# Refining a minibinder against a Bacillota flavodoxin domain-containing protein

Target sequence: MAKILLISSGLKHAQDFVEPFLKRLEVYLNSKADCDCIDVRRAETFDERTFFEYDQVVFLFSTAMNSIPSSTLEIFQKLELQSKNHTEIYALIACDEYEAEKCNLSERIIQKWCQREDLKFQGSLKIGSAFFIMKSASKFVVSNYIKDFATAIGKHESVDLKVSMLTDKIFMKTANKYWNKEIRKKYKEKMKK

Starting binder, 63 residues: MLEKLVKVANKVLKILSNRELASSKYMTPEEFFIRNAELIKKTPEFSDYSVEEIKELARELLS

Predicted structure:
């Protein structure tokens, strides 16, 4: 039975939360594997010495300035102190920009890190428009991509998946709807007083 | 006033680039209006307000 470690990391504030994607991935993986989750954003205790007990590791993070956030890099540094093996590495990378290609630099950094540390990089799911894609009908499309990603992990296969909202116009419409809602919410809270 | 604030937010969002829009989604409504007060002043809805008056309205109504 495969042991899978999910490492969720990113900036401390809200802009890089990957929790919706993590929760969906966990659902698809738990039916097929022994899956443990570590969420570094919540300051959970993490014992790096157990890292190599896992057959597969999935890093989940949101990009910071089109690159890997410092909290994810700190995890890499801690893992470099451990015994090496041929653990399979996958990444779920989210970015706020419309284009999923804005995740490409982060993927290259992980790929080179894996090469340097003698880890088997198996690929990624890259999600553009990550904050707004979950606030639209595109969330069902993203869920299918997450299911395909989980399937590849379960089969020990490489994967290269990208998903974004269908068009720039849908992205803009979703952003407008979100801000209209937030403005109305705050105004009404003030008027209740 | 609420519909005026919503209408102006829609206008500002059309002006922002994808990068600026991505950054703005993590602001509070108050922060959004304060940060974009110069653009808001250029709209017909708030042309009679000073930039500082727009910021004060945001602090009063959207904090």
């Amino acid at each position: 039975m495969a042991k899978i470690l999910l490492i969720s990391s990113g900036l401390k504030h809200a802009q890089d939360f990957v929790e919706p994607f993590l929760k969906r991935l966990e659902v698809y993986l738990n039916s097929k594997a022994d899956c443990d989750c570590i969420d570094v954003r919540r300051a959970e205790t993490f014992d790096e010495r157990t890292f190599f007990e896992y057959d597969q590791v999935v890093f989940l993070f949101s990009t910071a300035m089109n690159s890997i956030p410092s909290s994810t890099l700190e995890i890499f540094q801690k893992l470099e102190l451990q015994s090496k093996n041929h653990t399979e590495i996958y990444a779920l990378i989210a970015c706020d920009e419309y284009e999923a290609e804005k995740c490409n630099l982060s993927e290259r950094i992980i790929q080179k890190w894996c090469q340097r540390e003698d880890l088997k990089f198996q690929g990624s799911l890259k999600i553009g428009s990550a904050f707004f894609i979950m606030k639209s009908a595109s969330k069902f499309v993203v869920s299918n991509y997450i299911k395909d990603f989980a399937t590849a992990i379960g089969k020990h296969e490489s994967v290269d998946l990208k998903v974004s909202m269908l068009t720039d116009k849908i992205f803009m419409k979703t952003a407008n709807k979100y801000w209209n809602k937030e403005i109305r919410k705050k105004y009404k809270e003030k008027m209740k007083k | 006033m609420l519909e005026k604030l919503v209408k102006v937010a829609n206008k500002v969002l059309k002006i922002l680039s994808n990068r600026e829009l991505a950054s703005s989604k993590y602001m509070t409504p108050e922060e959004f209006f304060i940060r974009n007060a110069e653009l808001i002043k250029k709209t017909p809805e708030f042309s009679d307000y000073s930039v500082e008056e727009i910021k004060e309205l945001a602090r009063e109504l959207l904090s």

The site centers on a helical stretch of the target from D168 to M191, which mixes aromatic side chains (F171, Y178, W179, Y187) with polar ones. Beside it lie loops bearing F17, F131, F132 and the largely acidic run D96 to E99. The starting binder lays helix 1 along N176 to Y187, brings helix 2 up to F171 and the loops, and rests helix 3 against W179 and I183.

All structures and binding effects here are computed, and none has been measured. Each variant is compared with the working design, the best one up to that point.

## A22->Y + F32->S

This variant is predicted to bind more weakly. In the starting binder, A22 of helix 2 sits against target D96, and F32 of helix 3 against W179. Tyrosine needs much more room than alanine, while serine gives up an aromatic contact. Either could matter, but the variant cannot be placed reliably on the target, and both swaps are dropped.

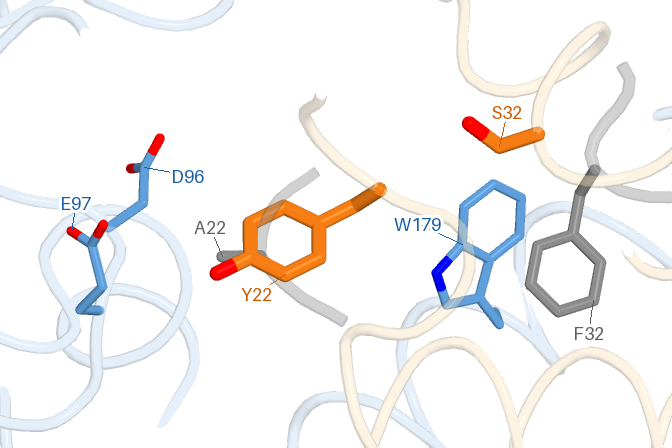
A22->Y + F32->S laid onto the earlier pose near D96, E97 and W179, with old side chains in gray, new ones in orange and target residues in blue. In every panel, a dashed line is a polar contact in that particular model; the text follows the consensus of the predictions, so the two can differ.

## L5->E + L21->W

The pair is expected to reduce affinity. Binder L5 lies against target Y187, and L21 touches F171, M172 and A175. Glutamate puts a charge at a hydrophobic contact, and tryptophan may be too large to replace the leucine. With no dependable model of the new complex, both explanations remain guesses.

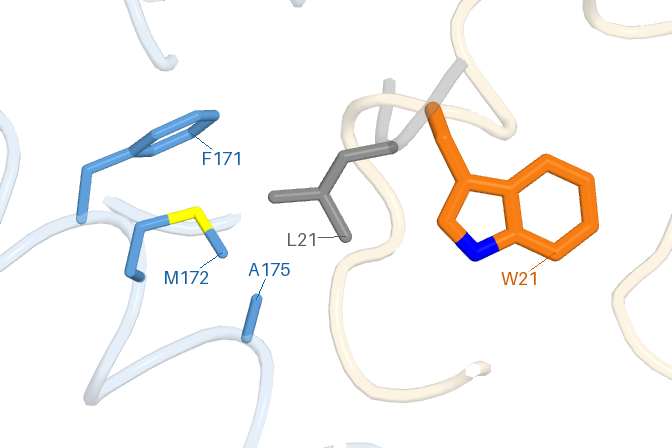
L21->W overlaid on the earlier pose beside target F171, M172 and A175.

## Y26->P + L61->F

Together these swaps are predicted to weaken binding. Binder Y26 meets target A14, while L61 in helix 4 leans on Y187. Proline lacks the backbone NH used in helical hydrogen bonds and might distort helix 2, and phenylalanine might fit poorly in the leucine's space. The variant's position on the target is too uncertain to tell.

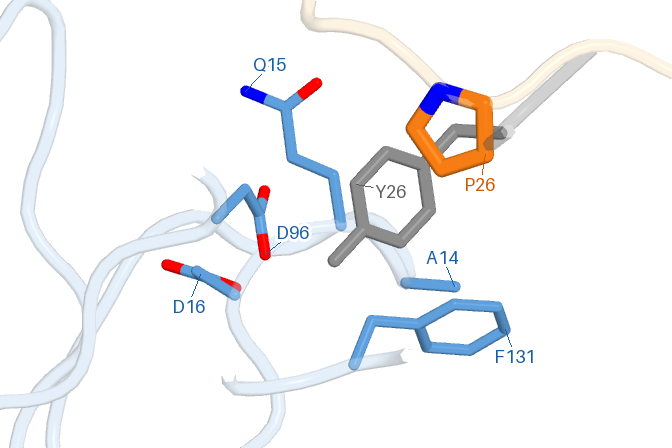
Y26->P set into the earlier pose near target A14, Q15, D96 and F131.

## Y26->Q + F33->I

Again the variant is predicted to bind more weakly. Two binder rings disappear: that of Y26, which touches target A14, and that of F33, which covers I183. Isoleucine is still hydrophobic, but it is shorter than phenylalanine and may not reach as well. No trustworthy binding mode emerges to test that idea.

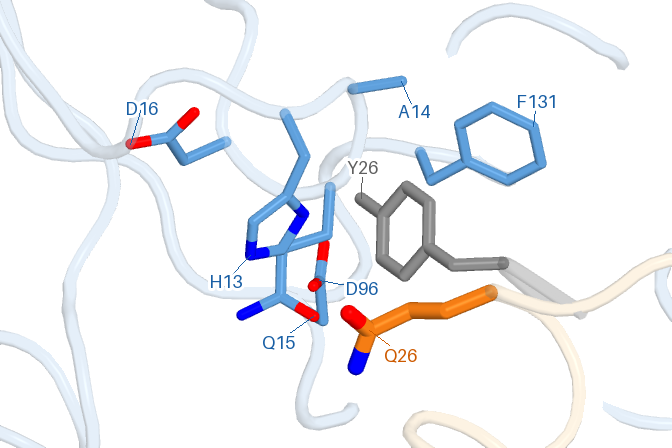
Y26->Q superimposed on the earlier pose near target H13, A14, D96 and F131.

## A22->F + Y26->L

Predicted binding stays about the same. Binder position 22 trades target D96 for F171, a natural partner for a phenyl ring, while L26 has no lasting contact with the target. Binder R19 gains a salt bridge to E99, but K25 loses both its bridge to D96 and its contact with F131, and L21 leaves M172. Gains and losses appear to cancel, so the starting binder remains the working design.

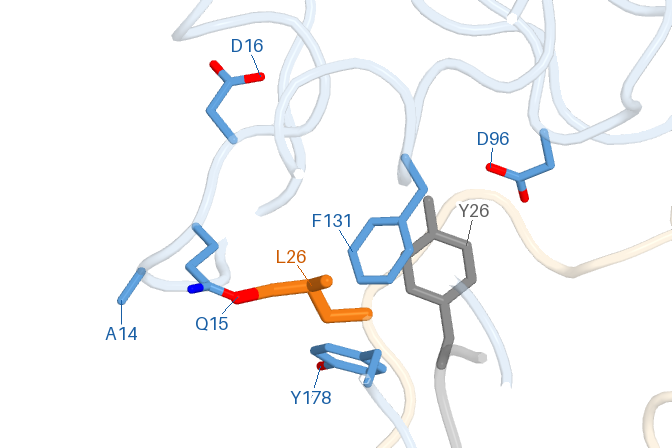
Y26->L with target A14, Q15, D16, D96, F131 and Y178.

## N10->Q + R19->F

This combination is expected to reduce affinity. Binder N10 only grazes target N176 and N180, and R19 sits near K102, another positive charge. Removing that repulsion might seem helpful, but phenylalanine also cannot pair with the nearby acidic residues. The new complex is too uncertain to interpret, and the old contacts do not explain the loss.

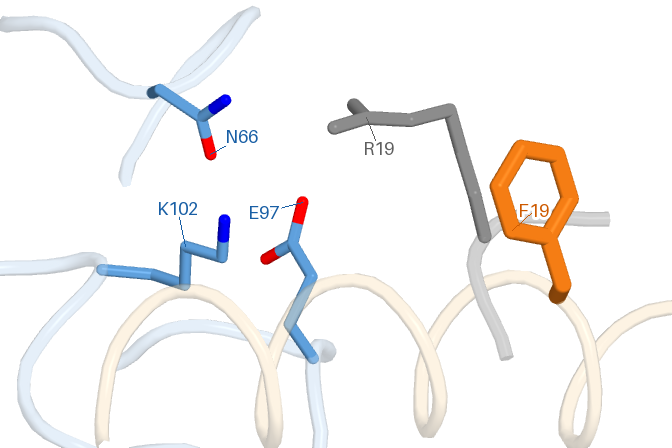
R19->F placed on the earlier pose near target N66, E97 and K102.

## V6->I + K25->H

The variant is predicted to bind more tightly. In binder helix 1, isoleucine keeps the valine's contacts with target N180 and R184 and, with one more carbon, also reaches I183. In helix 2, H25 gives up the lysine's salt bridge to D96 but lies against both F131 and F132, aromatic neighbors that suit its flat ring. Binder A22 also picks up E97.

Better packing at either position could account for the gain. Both swaps enter the working design.

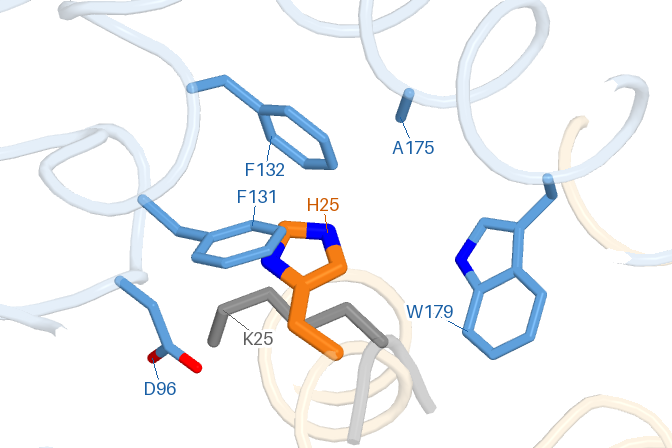
K25->H among target D96, F131, F132, A175 and W179.

## L2->Y + N10->G

Here binding is predicted to weaken sharply. Binder L2 nestles against target R184 and Y187, where a larger, hydroxyl-bearing ring may not fit. N10 hardly meets the target, but glycine's flexibility could destabilize helix 1. The model offers no reliable arrangement of the two proteins, so the blame cannot be assigned.

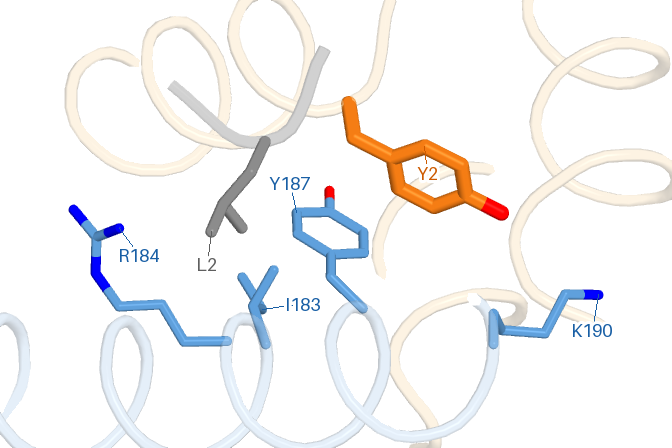
L2->Y near target I183, R184, Y187 and K190.

## L21->I + S23->V

These swaps are expected to enhance affinity. Binder L21 touches target M172 and A175 in the working design, whereas I21 has no consistent partner. Meanwhile position 23 goes from a serine that brushes D96 to a valine set against F171. That hydrophobic contact may outweigh what position 21 loses, though neither swap is tested alone. Both are carried forward.

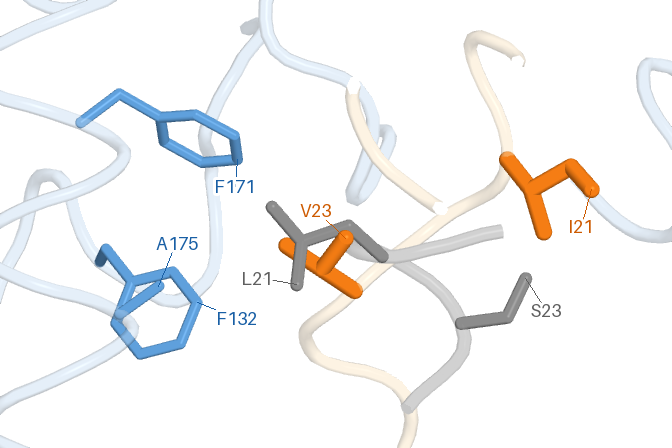
S23->V + L21->I near target F132, F171 and A175, with the old binder laid onto the new pose.

## I15->L + Y26->R

This variant is predicted to bind much more tightly. Binder Y26, by now resting on target H13, gives way to an arginine that forms salt bridges with both D96 and E97. Its long, positively charged side chain suits this acidic loop, offering a pairing that proline, glutamine and leucine cannot make.

Position 15 has no stable target contact before or after, so R26 is the likelier contributor, although leucine could help by favoring the helix. Elsewhere, binder N18 gains a hydrogen bond to Y98, A22 reaches F171 and L13 reaches A175. The working design takes both swaps.

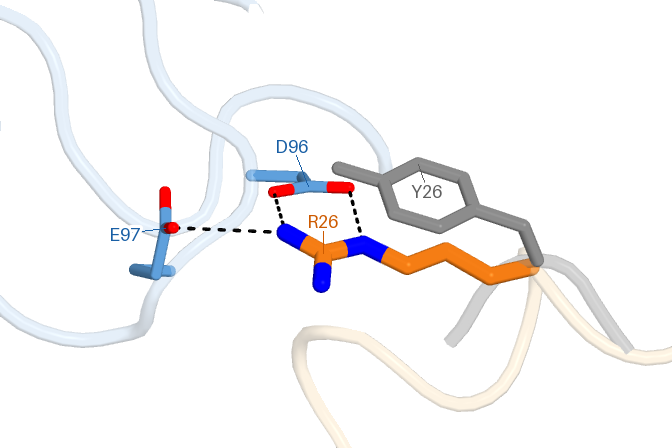
Y26->R beside target D96 and E97, with the old binder overlaid on the new pose.

## A22->L + H25->L

A large drop in affinity is expected. In the current working design, binder H25 touches target F17, D96, F131 and Y178 and hydrogen-bonds to D96. Leucine keeps aromatic company (F131, F132 and Y178) but cannot make that bond.

At position 22, alanine sits against Y98 and F171, while leucine meets E97 and F171. Binder N18 also loses Y98, and R19 no longer lies against E99, suggesting that helix 2 fits the acidic loop less well.

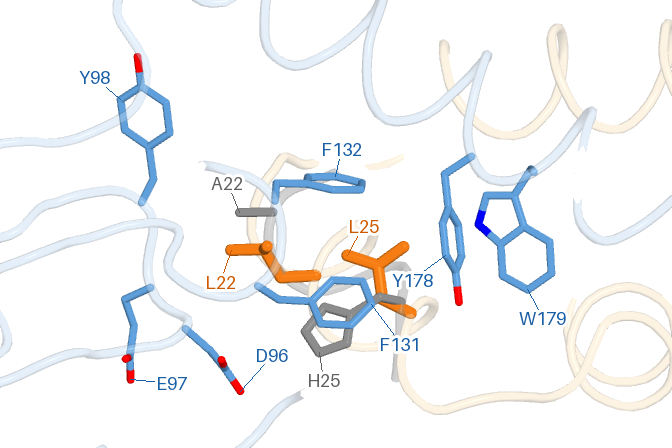
H25->L + A22->L among target D96, E97, Y98, F131, F132 and Y178.

## V23->Y + H25->I

The variant is predicted to bind far more weakly, despite several new contacts. Binder V23 now lies against target D96 and E97, and tyrosine keeps both, adding M65 and a hydrogen bond to E97. Binder R19 also gains a salt bridge to E97.

However, I25 touches only aromatic residues (F17, F131, F132 and Y178) and loses the histidine's bond to D96. Binder N18 parts from Y98, and L13 from A175. The added contacts seem unable to replace these.

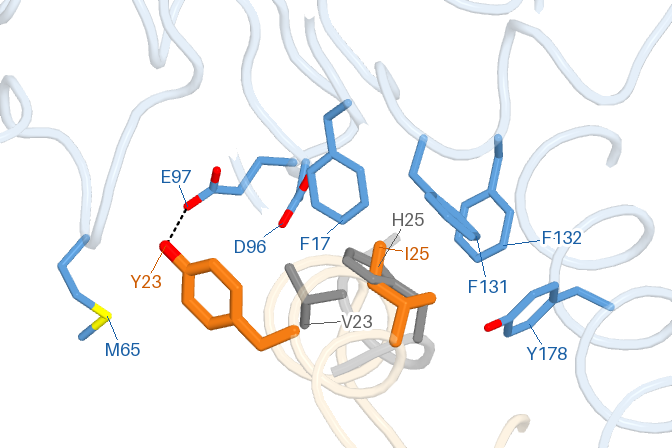
H25->I + V23->Y with target F17, M65, D96, E97, F131 and Y178.

## R19->V + A22->F

These swaps are predicted to weaken binding greatly. Binder R19 forms a salt bridge with target E99, whereas the short, neutral valine finds no regular partner. F22 leaves the alanine's place against Y98 and F171 for D96 and E97, a poor setting for a nonpolar ring. The hydrogen bond from binder N18 to Y98 goes too, along with the L13 contact to A175 and the V23 contact to D96.

An earlier variant containing F22 was about neutral, so the cost may come from losing R19 or from the changed surroundings of position 22.

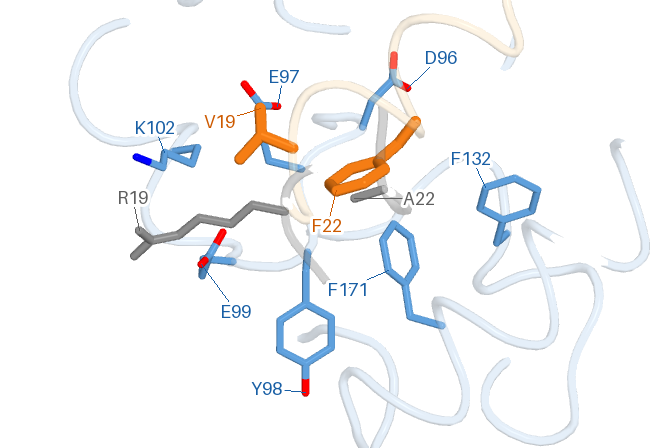
A22->F + R19->V near target D96, E97, Y98, E99 and F171.

## S24->M + H25->K

Affinity is expected to fall steeply. Binder S24 hydrogen-bonds to target W179, and methionine keeps the touch without the bond. Restoring lysine at 25 yields a salt bridge to D96 but forfeits Y178. Binder R19 shifts from E99 toward the like-charged K102, N18 loses its bond to Y98, and L13 leaves A175, while A22 gains D96. A charge pair with D96 is apparently not enough to offset these losses.

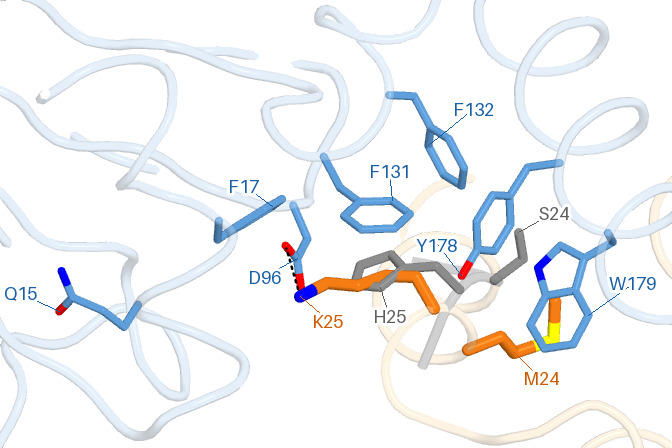
H25->K + S24->M among target F17, D96, F131, Y178 and W179.

## V23->I + E60->P

Little change in binding is predicted. Binder I23 rests on target D96 and E97 just as valine does. Position 60 only skims K190 as either glutamate or proline, and so close to the chain's end a proline may disturb little of helix 4. Binder A22 loses F171, and with no clear gain the working design stays as it is.

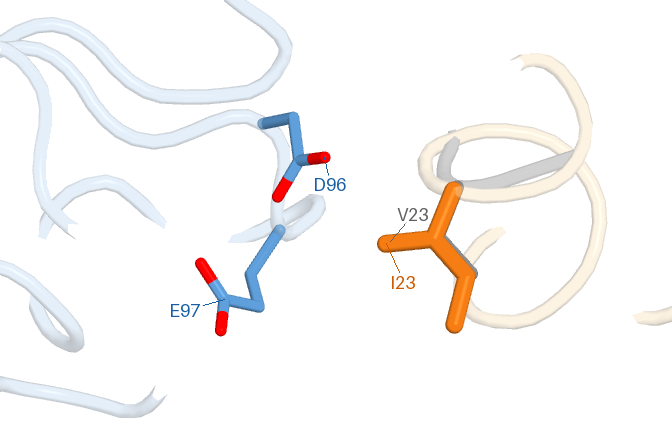
V23->I next to target D96 and E97.

## L2->N + F32->Y

This variant is predicted to bind much more weakly. Asparagine removes the hydrophobic surface that binder L2 presents to target R184 and Y187, and tyrosine adds a hydroxyl to the ring that meets W179. Either contact may tolerate polar groups poorly, but no credible docked structure is available to confirm this.

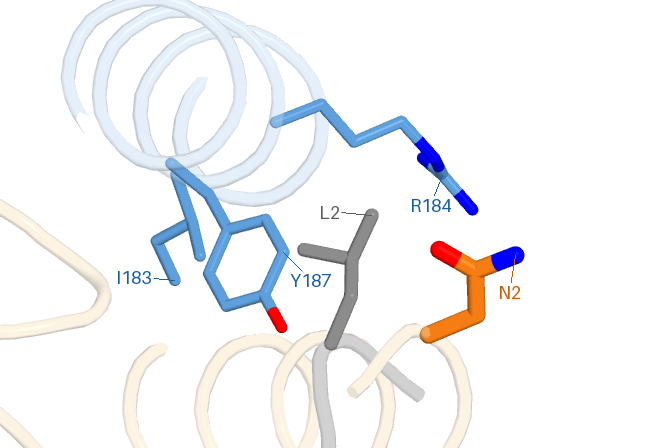
L2->N laid onto the earlier pose near target I183, R184 and Y187.

## The final design

The best design carries V6->I + I15->L + L21->I + S23->V + K25->H + Y26->R. It is predicted to bind far more tightly than the starting binder, and its interface is modelled with confidence.

Final sequence: MLEKLIKVANKVLKLLSNREIAVSHRMTPEEFFIRNAELIKKTPEFSDYSVEEIKELARELLS

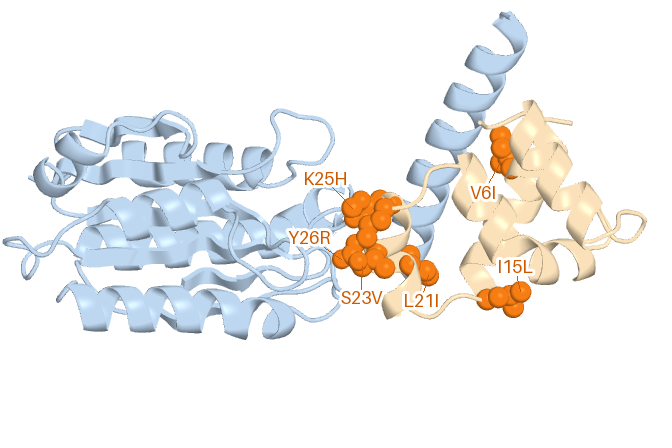
The whole final complex, with the target in pale blue, the binder in pale orange and side chains that differ from the start as orange spheres.

## What this target wants from a binder

Because the swaps come in pairs, preferences at single positions are inferences. Along the target's helical face, the predictions favor hydrophobic side chains: binder L2, L5, L61 and L62 around Y187, I6 and F33 on I183, and L13, P29 and F32 on W179. Binder I21 also settles against F171 in the final model.

At the loops, the predictions favor specific polar partners from helix 2. Arginines at 19 and 26 pair with target E99 and with D96 and E97, respectively. Histidine at 25 combines aromatic packing with a hydrogen bond to D96. Binder S24 bonds to W179, and N18 to Y98 and D168. Alanine suits position 22, and valine or isoleucine suits 23.

The predictions argue against replacing L2 or F32 with more polar residues, removing the charge at 19, exchanging H25 for an aliphatic residue or lysine, and enlarging A22 once it sits against Y98 and F171. They also warn against disturbing N18 indirectly, since every variant seen to lose its bond to Y98 is predicted to bind far more weakly.